The target is a pyridoxamine 5'-phosphate oxidase family protein from Mycobacteriaceae: MTTFDSDPILELTEYEAWAKLASVTLGRLATSVAGQPEIFPVNFVVQRHTIVLRTAEGTKLLSALINQCVAFEADDHDVYEGWSVIVKGQARVLDDATDIAEAERAQVMPWIPTVKRRFLRITPSAISGRRFRFGGEPDDWSDPS

We start from this antibody Fv, with each chain numbered sequentially: VH: QVQLQESGPGLVKPSETLSLTCTVSGFSSSNPIFHWVRQAPGKGLEWLGVILSVDDTSYNTPFTSRLTISVDTSKNQFSLKLSSVTAADTAVYYCARNDPRENLHWGQGTLVTVSS VL: EIVLTQSPDFQSVTPKEKVTITCRASQSVGSLLHWYQQKPDQSPKLLIKHARYLQSGIPSRFSGSGSGTDFTLTINSLEAEDAATYYCQQVKRLQPTFGQGTKLEIK

Computed backbone of the complex, before any changes:
Amino acid sequence: MTTFDSDPILELTEYEAWAKLASVTLGRLATSVAGQPEIFPVNFVVQRHTIVLRTAEGTKLLSALINQCVAFEADDHDVYEGWSVIVKGQARVLDDATDIAEAERAQVMPWIPTVKRRFLRITPSAISGRRFRFGGEPDDWSDPS
Amino acid sequence: QVQLQESGPGLVKPSETLSLTCTVSGFSSSNPIFHWVRQAPGKGLEWLGVILSVDDTSYNTPFTSRLTISVDTSKNQFSLKLSSVTAADTAVYYCARNDPRENLHWGQGTLVTVSS
Amino acid sequence: EIVLTQSPDFQSVTPKEKVTITCRASQSVGSLLHWYQQKPDQSPKLLIKHARYLQSGIPSRFSGSGSGTDFTLTINSLEAEDAATYYCQQVKRLQPTFGQGTKLEIK
């Protein structure tokens, strides 16, 4: 019988998924324009169960947000275990001063001083995650006894 | 093991603010996830809200205008304030902590009676 | 919001009988459902997490099954100490919800 702690793959709750995302700063934003996928590595911060990131004006990323539907992924691991979280939702460029001030408090890094920066916020419609336990293969050589 | 203890006044007058503190024994260095749940006498469990960090709270919809949940990390204390209480707010109030190994740890609960 | 509906609301049972309690979710929660036992004047006690994983110290007569929207808690041979109210809780969403409870009493 597989116990909770010994199960090689476990579904994360939304609480666990958000906590995992909050523990890292690098993720991947996936967009689609006319069925063509694009993936952008991004630095991000979690704020109020949304994803906040910064990008430069005129980037391919800003152009790819025409339909605003995106997927976001982050993960981490060590030699024993790992996790992956996917957020699906809509990304928008923040224009309002109140929204921008809130996003500033998230302290998203890095930035390039010679390029005007924009904030993007992903409002989730779904979040899911899994935890993987790495380890040796099951002990099979003792099985046929 | 981590222990949770609710504290606050057992009697609150109508229209006043109900204020409770949940004290966590031991030091917490992780990102704590704390819930408040209540249970009116003879009724089921009602989730009130959760705090994930100083700036990250979520409230059950009927309570959004009256409820504030906050944390003082220097004291390992989590607080609930429920304003404009009525007799309908009489309940046992529980704090509960998410523990990645066991999910939720519940406090003992504290009865708060709203009465003149 | 995900609504959980338990059945039955109340059941009077004889010791050593098999008891089945169901929980139905208004939308899929995957395996992310917990079962609690609450005795009078006590806080809820976690019995089963993620639909089927028995918590440490909980007797093996308790088991859980199901996924998606339909879940079952089973007490295979009821003991007198199992008289309590039982709650399901979905933990898929950030805002958890509880079923209304199932009260078991001993005949």
């Amino acid at each position: 019988m597989t116990t909770f702690d010994s199960d090689p793959i476990l579904e994360l709750t939304e609480y666990e998924a958000w906590a995992k995302l909050a523990s890292v700063t690098l993720g991947r934003l996936a967009t689609s324009v006319a069925g063509q996928p694009e993936i952008f590595p991004v630095n991000f911060v979690v704020q109020r169960h949304t994803i906040v990131l910064r990008t430069a004006e005129g980037t391919k990323l800003l152009s790819a947000l025409i339909n605003q539907c995106v997927a976001f992924e982050a993960d981490d691991h060590d030699v024993y275990e790992g996790w992956s979280v996917i957020v699906k939702g809509q990304a928008r460029v923040l224009d309002d001063a109140t929204d921008i001030a809130e996003a500033e408090r998230a302290q998203v890094m890095p930035w390039i001083p010679t390029v005007k920066r924009r904030f993007l916020r992903i409002t989730p419609s779904a979040i899911s995650g899994r935890r993987f336990r790495f380890g040796g293969e099951p002990d099979d050589w003792s099985d046929p006894s | 093991q981590v222990q949770l203890q609710e504290s606050g006044p057992g009697l609150v007058k109508p229209s006043e603010t109900l204020s409770l503190t949940c004290t966590v024994s031991g030091f917490s260095s992780s990102n704590p996830i704390f819930h408040w749940v209540r249970q009116a006498p003879g009724k089921g469990l009602e989730w009130l809200g959760v705090i994930l960090s100083v700036d990250d709270t979520s409230y059950n919809t009927p309570f959004t205008s009256r409820l504030t949940i906050s944390v003082d990390t220097s004291k390992n204390q989590f607080s609930l304030k429920l304003s404009s209480v009525t007799a309908a707010d009489t309940a046992v109030y529980y704090c509960a902590r998410n523990d990645p190994r066991e999910n939720l740890h519940w406090g003992q609960g504290t009865l708060v009676t709203v009465s003149s | 919001e995900i609504v959980l509906t338990q059945s039955p609301d109340f059941q009077s049972v004889t010791p050593k009988e098999k008891v089945t309690i169901t929980c139905r979710a208004s939308q899929s929660v995957g395996s992310l459902l917990h079962w609690y036992q609450q005795k009078p004047d006590q806080s809820p006690k976690l019995l089963i997490k993620h639909a089927r994983y028995l918590q440490s110290g909980i007797p093996s007569r308790f088991s859980g099954s199901g996924s998606g929207t339909d879940f079952t808690l089973t007490i295979n041979s009821l003991e007198a100490e199992d008289a309590a109210t039982y709650y399901c809780q979905q933990v898929k969403r950030l805002q958890p919800t509880f079923g209304q409870g199932t009260k078991l009493e001993i005949k």

All the structures and binding effects here come from computation, not experiment.

## Mutant 1: the VL loops

We begin with VL Gly30→Ile, Tyr53→Phe and Val91→Ala, and predicted binding is far weaker. In the starting design, VL Tyr53 rests against target Thr3 and Phe4 and hydrogen-bonds to Asp7, a bond phenylalanine cannot make. VL Val91 touches target Thr13, and VL Gly30 grazes target Glu11. The mutant cannot be placed reliably, so we cannot tell which contacts fail. The start remains our working design.

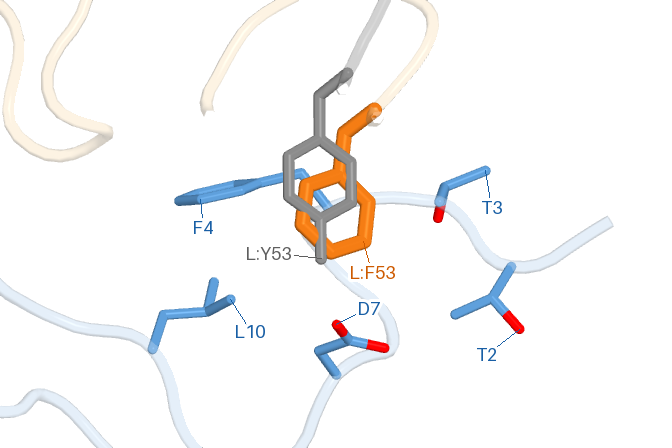
VL Tyr53→Phe, with the old side chain gray, the new one orange, and target Thr3, Phe4 and Asp7 blue. Here and below, any dashes link polar atoms that lie close in one sampled model; the description keeps to bonds found in a majority of the models.

## Mutant 2: VH 52 and 100

With VH Leu52→Ile and Pro100→Glu, computed binding goes up. Isoleucine keeps leucine's contacts with target Tyr15 and His49 and adds Trp18 and Ala19, so its branching may suit this helix better. Where proline only brushed target Glu16, glutamate hydrogen-bonds through its backbone to target Arg131. Either edit could be responsible, and we carry both forward.

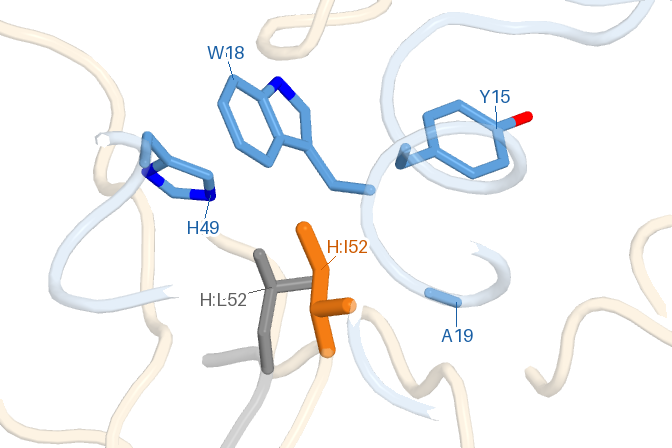
VH Leu52→Ile beside target Tyr15, Trp18, Ala19 and His49.

## Mutant 3: three shorter side chains

Next come VH Arg101→Ser, VL Lys49→Ile and VL Tyr53→Ala, which are predicted to weaken binding greatly. The arginine had a salt bridge to target Asp5, the lysine and tyrosine both lay against target Phe4, and the tyrosine bonded to target Asp7. Perhaps too much grip on the target's N-terminal stretch goes at once, though there is no trustworthy structure to check. We keep none of them.

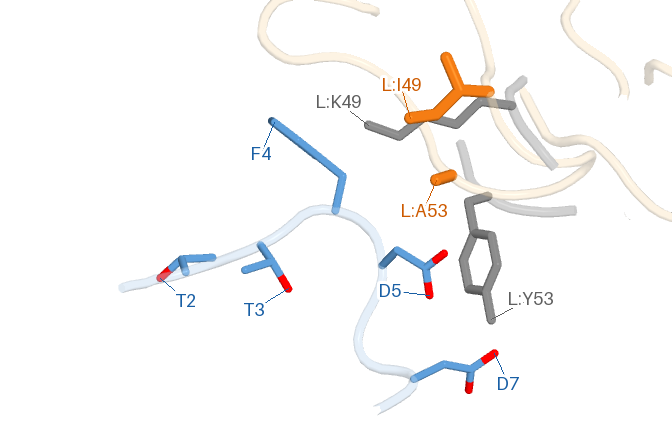
VL Tyr53→Ala and Lys49→Ile near target Thr3, Phe4, Asp5 and Asp7.

## Mutant 4: VH 56 and VL 94

VH Asp56→Glu with VL Leu94→Ile leaves predicted binding about the same. The longer acid trades target His49 for contacts with Val46, Gln47 and the backbone of Arg48. Isoleucine, like leucine, sits against target Tyr15, Trp18 and His49, and its backbone bonds to Glu14. The contacts shift without a clear gain, so the working design stands.

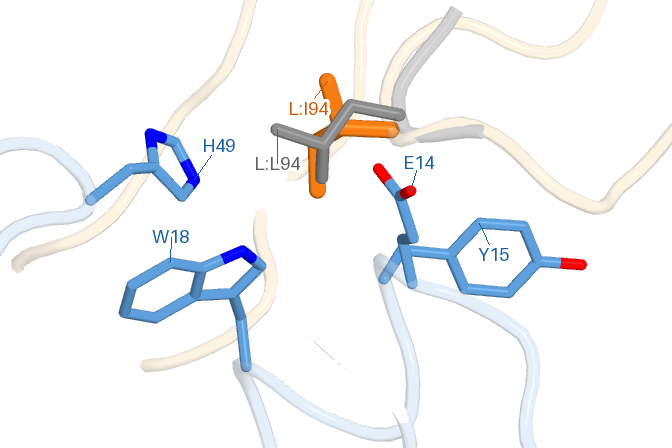
VL Leu94→Ile among target Glu14, Tyr15, Trp18 and His49.

## Mutant 5: VH 56 and 104

Now pair VH Asp56→Glu with VH Leu104→Val, and the Fv is predicted to bind more tightly. Aspartate engaged only target His49. Glutamate, one carbon longer, lies along target Val46 and Gln47 and hydrogen-bonds to the backbones of both Arg48 and His49. VH 104 has no lasting target contact before or after, so any contribution from it is presumably indirect. Both edits join the working design.

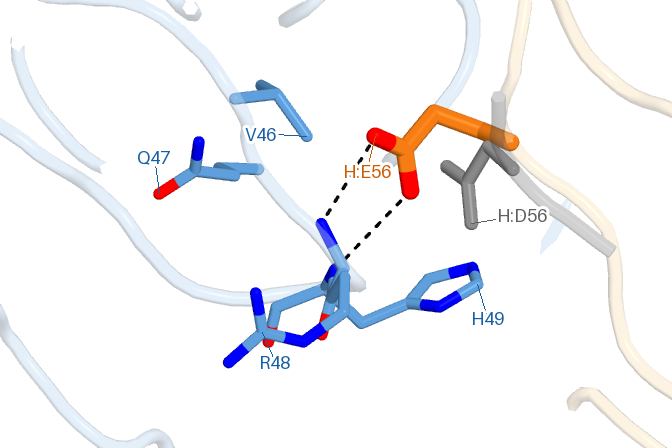
VH Asp56→Glu alongside target Val46, Gln47, Arg48 and His49.

## Mutant 6: VH 31 and 101

VH Asn31→Glu and Arg101→Ser together are expected to hurt. Position 31, previously idle, gains a salt bridge to target Lys20. But serine loses the arginine's bridge to target Glu81 and finds nothing in its place. That suggests the arginine is worth having, despite the positive charge of target Arg131 nearby. We leave this pair behind.

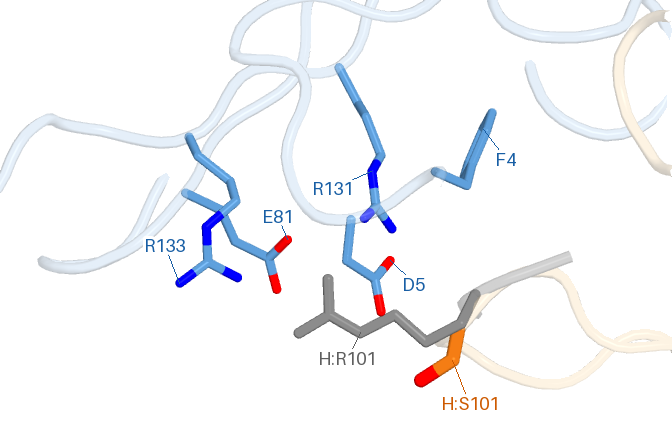
VH Arg101→Ser with target Asp5, Glu81, Arg131 and Arg133.

## Mutant 7: within CDR-H3

After VH Asn98→His, Glu100→Asp and Arg101→Ser, computed binding goes down. Histidine meets target Tyr15 more fully than asparagine did. However, VH 100 loses its backbone bond to target Arg131, and VH 101 again gives up target Glu81, now just skimming Asp5. The extra packing apparently cannot cover those polar losses, and the edits are dropped.

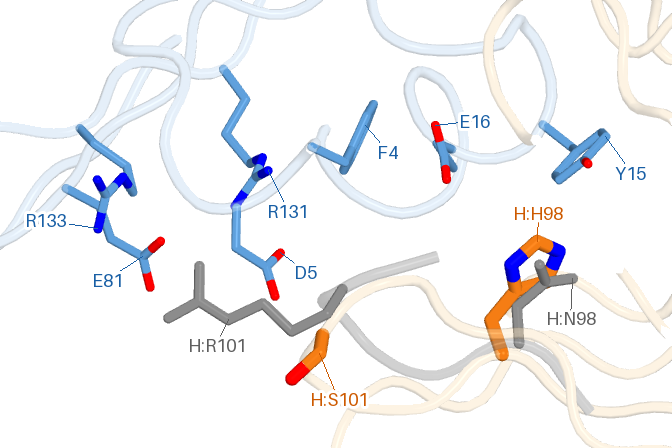
VH Arg101→Ser and Asn98→His with target Asp5, Tyr15, Glu81 and Arg131.

## Mutant 8: two valines

What about VH Asn98→Val with VL Lys49→Val? Predicted binding is weaker. VH 98 still only grazes target Tyr15, now along with Glu16, and VL 49, in the framework, still touches target Phe4. So little moves that the contacts do not explain the result. We stay with the working design.

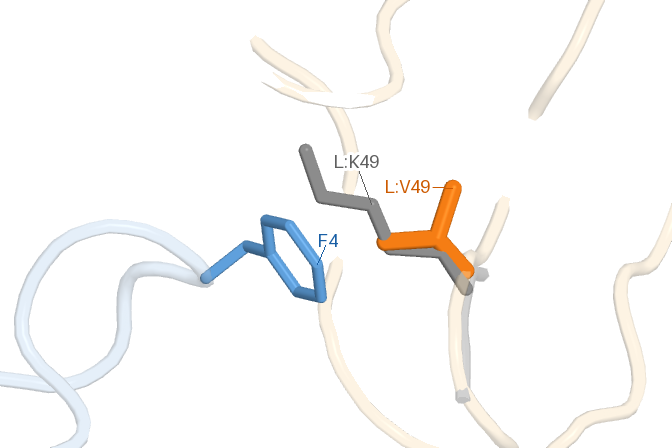
VL Lys49→Val next to target Phe4.

## Mutant 9: VH 102 and VL 94

The mutant carrying VH Glu102→Ile and VL Leu94→Tyr is predicted to bind more weakly. Isoleucine removes a negative charge beside target Glu16, and tyrosine adds a hydrogen bond to target His49, both of which sound attractive. Yet VL 94 loses its packing and backbone bond with target Glu14, possibly because the ring is too bulky, and VH Arg101 loses target Glu81. Neither edit is kept.

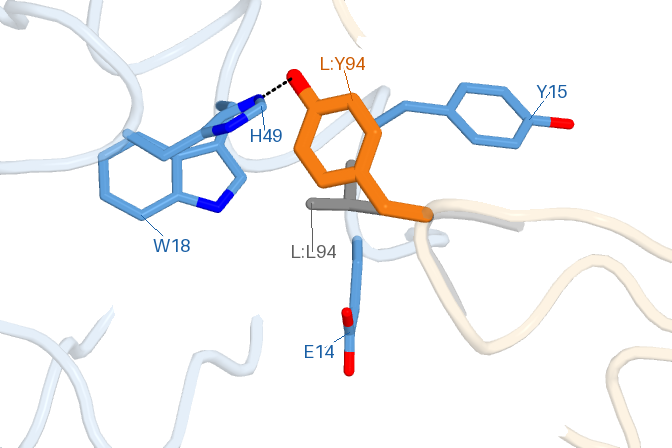
VL Leu94→Tyr amid target Glu14, Tyr15, Trp18 and His49.

## Mutant 10: VL 32 and 50

VL Leu32→Ile and His50→Trp are predicted to weaken binding. Position 32 keeps target Glu11 and Thr13. Tryptophan extends histidine's contact with target Phe4 to Leu10 and Thr13, and bonds to the Glu11 backbone. Elsewhere, VH Glu100 loses its bond to target Arg131, which may matter, but the local contacts offer no explanation. We pass on both edits.

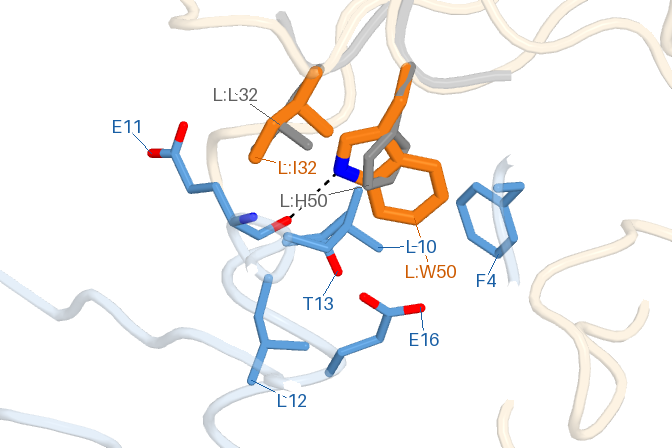
VL His50→Trp and Leu32→Ile facing target Phe4, Leu10, Glu11 and Thr13.

## Mutant 11: VH 56 and VL 53

Here VH Glu56→Asp comes with VL Tyr53→Thr, and computed binding goes down. The shorter acid retreats to target His49, leaving Val46, Gln47 and Arg48. Threonine hardly reaches target Phe4 and Asp5, whereas tyrosine covered Thr3, Phe4 and Leu10 and bonded to Asp7. Lost reach at either site could account for this, and we keep the longer residues.

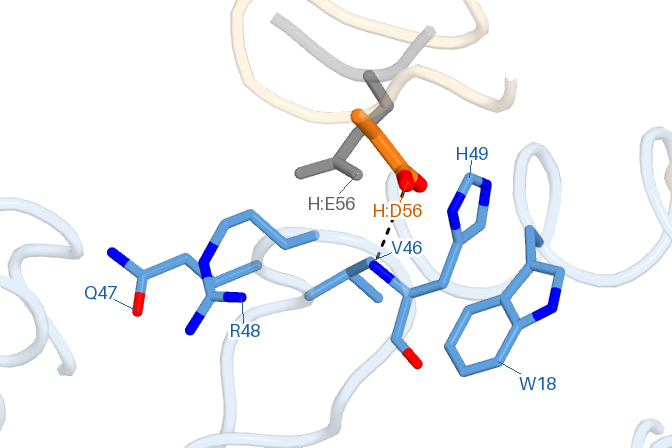
VH Glu56→Asp near target Val46, Gln47, Arg48 and His49.

## Mutant 12: VL 50 and 94

With VL His50→Ile and Leu94→Lys, predicted binding is far weaker. Position 50 lets go of target Phe4. Lysine makes only glancing contacts where leucine nestled against target Glu14, Tyr15, Trp18 and His49, and the backbone bond to Glu14 disappears. A charged tip probably sits poorly on this largely aromatic patch, though the two edits are not separated. Both are discarded.

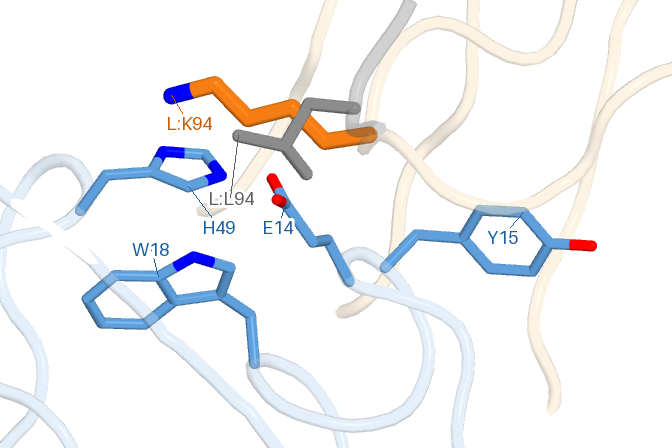
VL Leu94→Lys beside target Glu14, Tyr15, Trp18 and His49.

## Mutant 13: both third loops

VH Asn98→Asp, VL Leu94→Ile and VL Gln95→Pro are predicted to strengthen binding. Aspartate turns a faint contact with target Tyr15 into packing and a hydrogen bond, despite the like charge of Glu16 nearby. Isoleucine holds target Glu14 and Tyr15 but leaves Trp18 and His49, while VH Thr57 and Ser58 gain bonds to that histidine. Proline, like the glutamine before it, has no steady target contact, but it may stiffen the loop. All three enter the working design.

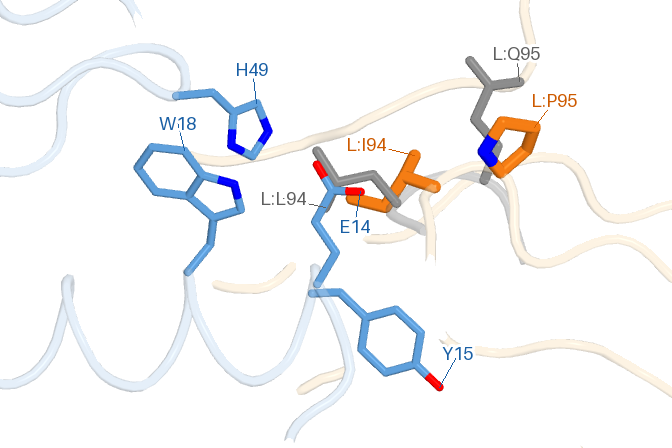
VL Leu94→Ile and Gln95→Pro with target Glu14, Tyr15, Trp18 and His49.

## Mutant 14: VH 32 and VL 52

Computed binding hardly changes with VH Pro32→Ile and VL Arg52→Lys. Neither residue at VH 32 engages the target steadily. Lysine drops the arginine's salt bridge to target Asp7, while VL Lys49 picks up target Phe4. That bridge may be dispensable, or its loss may be offset. The working design stays as it is.

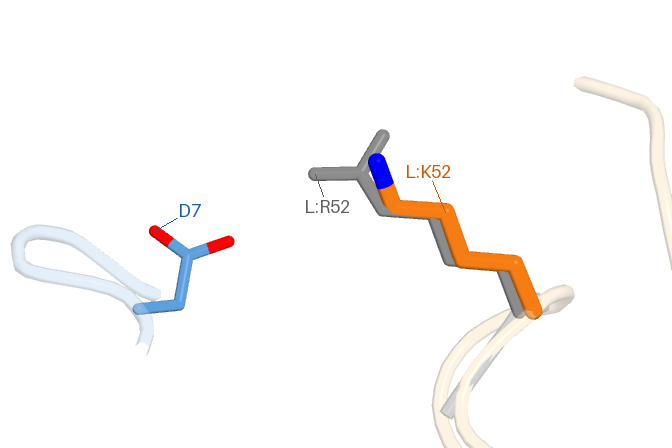
VL Arg52→Lys near target Asp7.

## Mutant 15: VH 57 and VL 49

For VH Thr57→Ser with VL Lys49→Trp, predicted binding is essentially level. Tryptophan reaches target Ser6 and Leu10, where lysine had no stable contact. Meanwhile, VH 57 loses its backbone bond to target His49, and VH Glu100 loses its bridge to target Lys20. Gains and losses plausibly cancel, and we adopt neither edit.

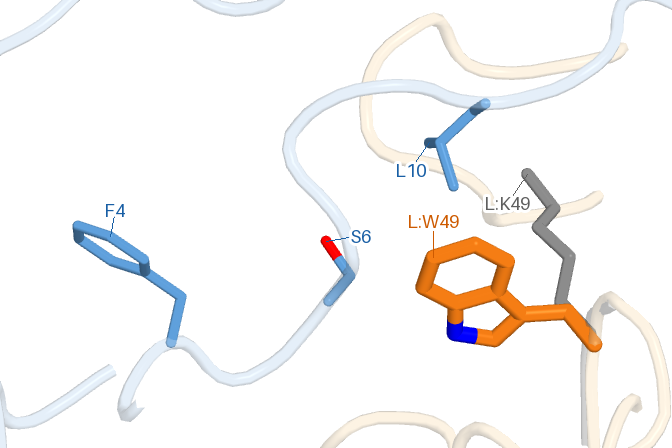
VL Lys49→Trp alongside target Phe4, Ser6 and Leu10.

## Mutant 16: two acids and a tyrosine

Taken together, VH Glu56→Asp, VH Glu100→Asp and VL Tyr53→Thr are expected to hurt. VH 100 keeps its bridge to target Lys20 and exchanges its backbone bond to Arg131 for a salt bridge. The likelier costs lie elsewhere: VH 56 again contacts only target His49, and VL 53 abandons target Thr3, Phe4, Asp7 and Leu10. We set these edits aside.

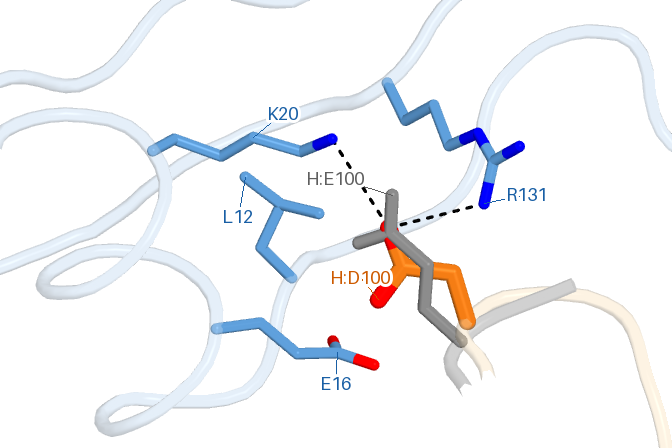
VH Glu100→Asp among target Leu12, Glu16, Lys20 and Arg131.

## Mutant 17: an acid and two rings

With VH Asn31→Asp, VL Tyr53→Phe and VL Val91→Tyr, computed binding goes down sharply. Phenylalanine retains packing with target Thr3 and Asp7 but loses Phe4, Leu10 and the hydrogen bond to Asp7. The new tyrosine touches target Thr13 and Tyr15 as valine did, though its bulk could strain the fit. VH 31 loses only a slight touch on target Ser23. None of these is retained.

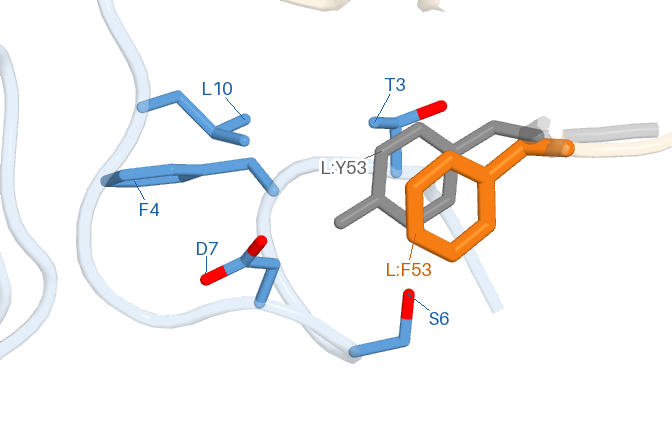
VL Tyr53→Phe with target Thr3, Phe4, Asp7 and Leu10.

## What this target asks for

Our best design is mutant 13, predicted to bind far more tightly than the start, with moderate confidence in its modelled interface. It carries VH Leu52→Ile, Asp56→Glu, Asn98→Asp, Pro100→Glu and Leu104→Val, plus VL Leu94→Ile and Gln95→Pro.

Here is its sequence: VH: QVQLQESGPGLVKPSETLSLTCTVSGFSSSNPIFHWVRQAPGKGLEWLGVIISVDETSYNTPFTSRLTISVDTSKNQFSLKLSSVTAADTAVYYCARDDERENVHWGQGTLVTVSS VL: EIVLTQSPDFQSVTPKEKVTITCRASQSVGSLLHWYQQKPDQSPKLLIKHARYLQSGIPSRFSGSGSGTDFTLTINSLEAEDAATYYCQQVKRIPPTFGQGTKLEIK

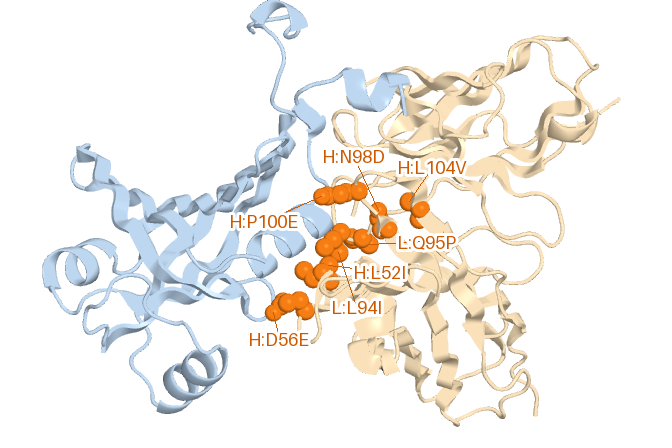
The whole final complex, with the target pale blue, the binder pale orange and side chains that differ from the start as orange spheres.

So what do we take away? The edits always came in groups, so preferences at single positions are inferences. At the centre, the predictions favor surrounding target Tyr15 and its helix with compact hydrophobic side chains: VH Ile33 and Ile52, and VL Val91, Ile94 and Pro96. VH His35 adds packing and VH Asp98 a hydrogen bond, while VL Lys92 and Arg93 pair with target Glu11 and Glu14.

Around that centre, they favor reach and polar partners. That means glutamate at VH 56 for target Val46 through His49, glutamate at VH 100 for target Lys20 and Arg131, and arginine at VH 101 for target Glu81. At VL 53 it means tyrosine, with a ring for the target's N-terminal stretch and a hydroxyl for its Asp7.

The predictions argue against replacing VL Tyr53 or His50, shrinking VH Arg101 to serine, or putting lysine or tyrosine at VL 94. And they caution us about larger side chains: tryptophan at VL 49 or 50 touches more of the target, yet neither mutant is predicted to bind more tightly.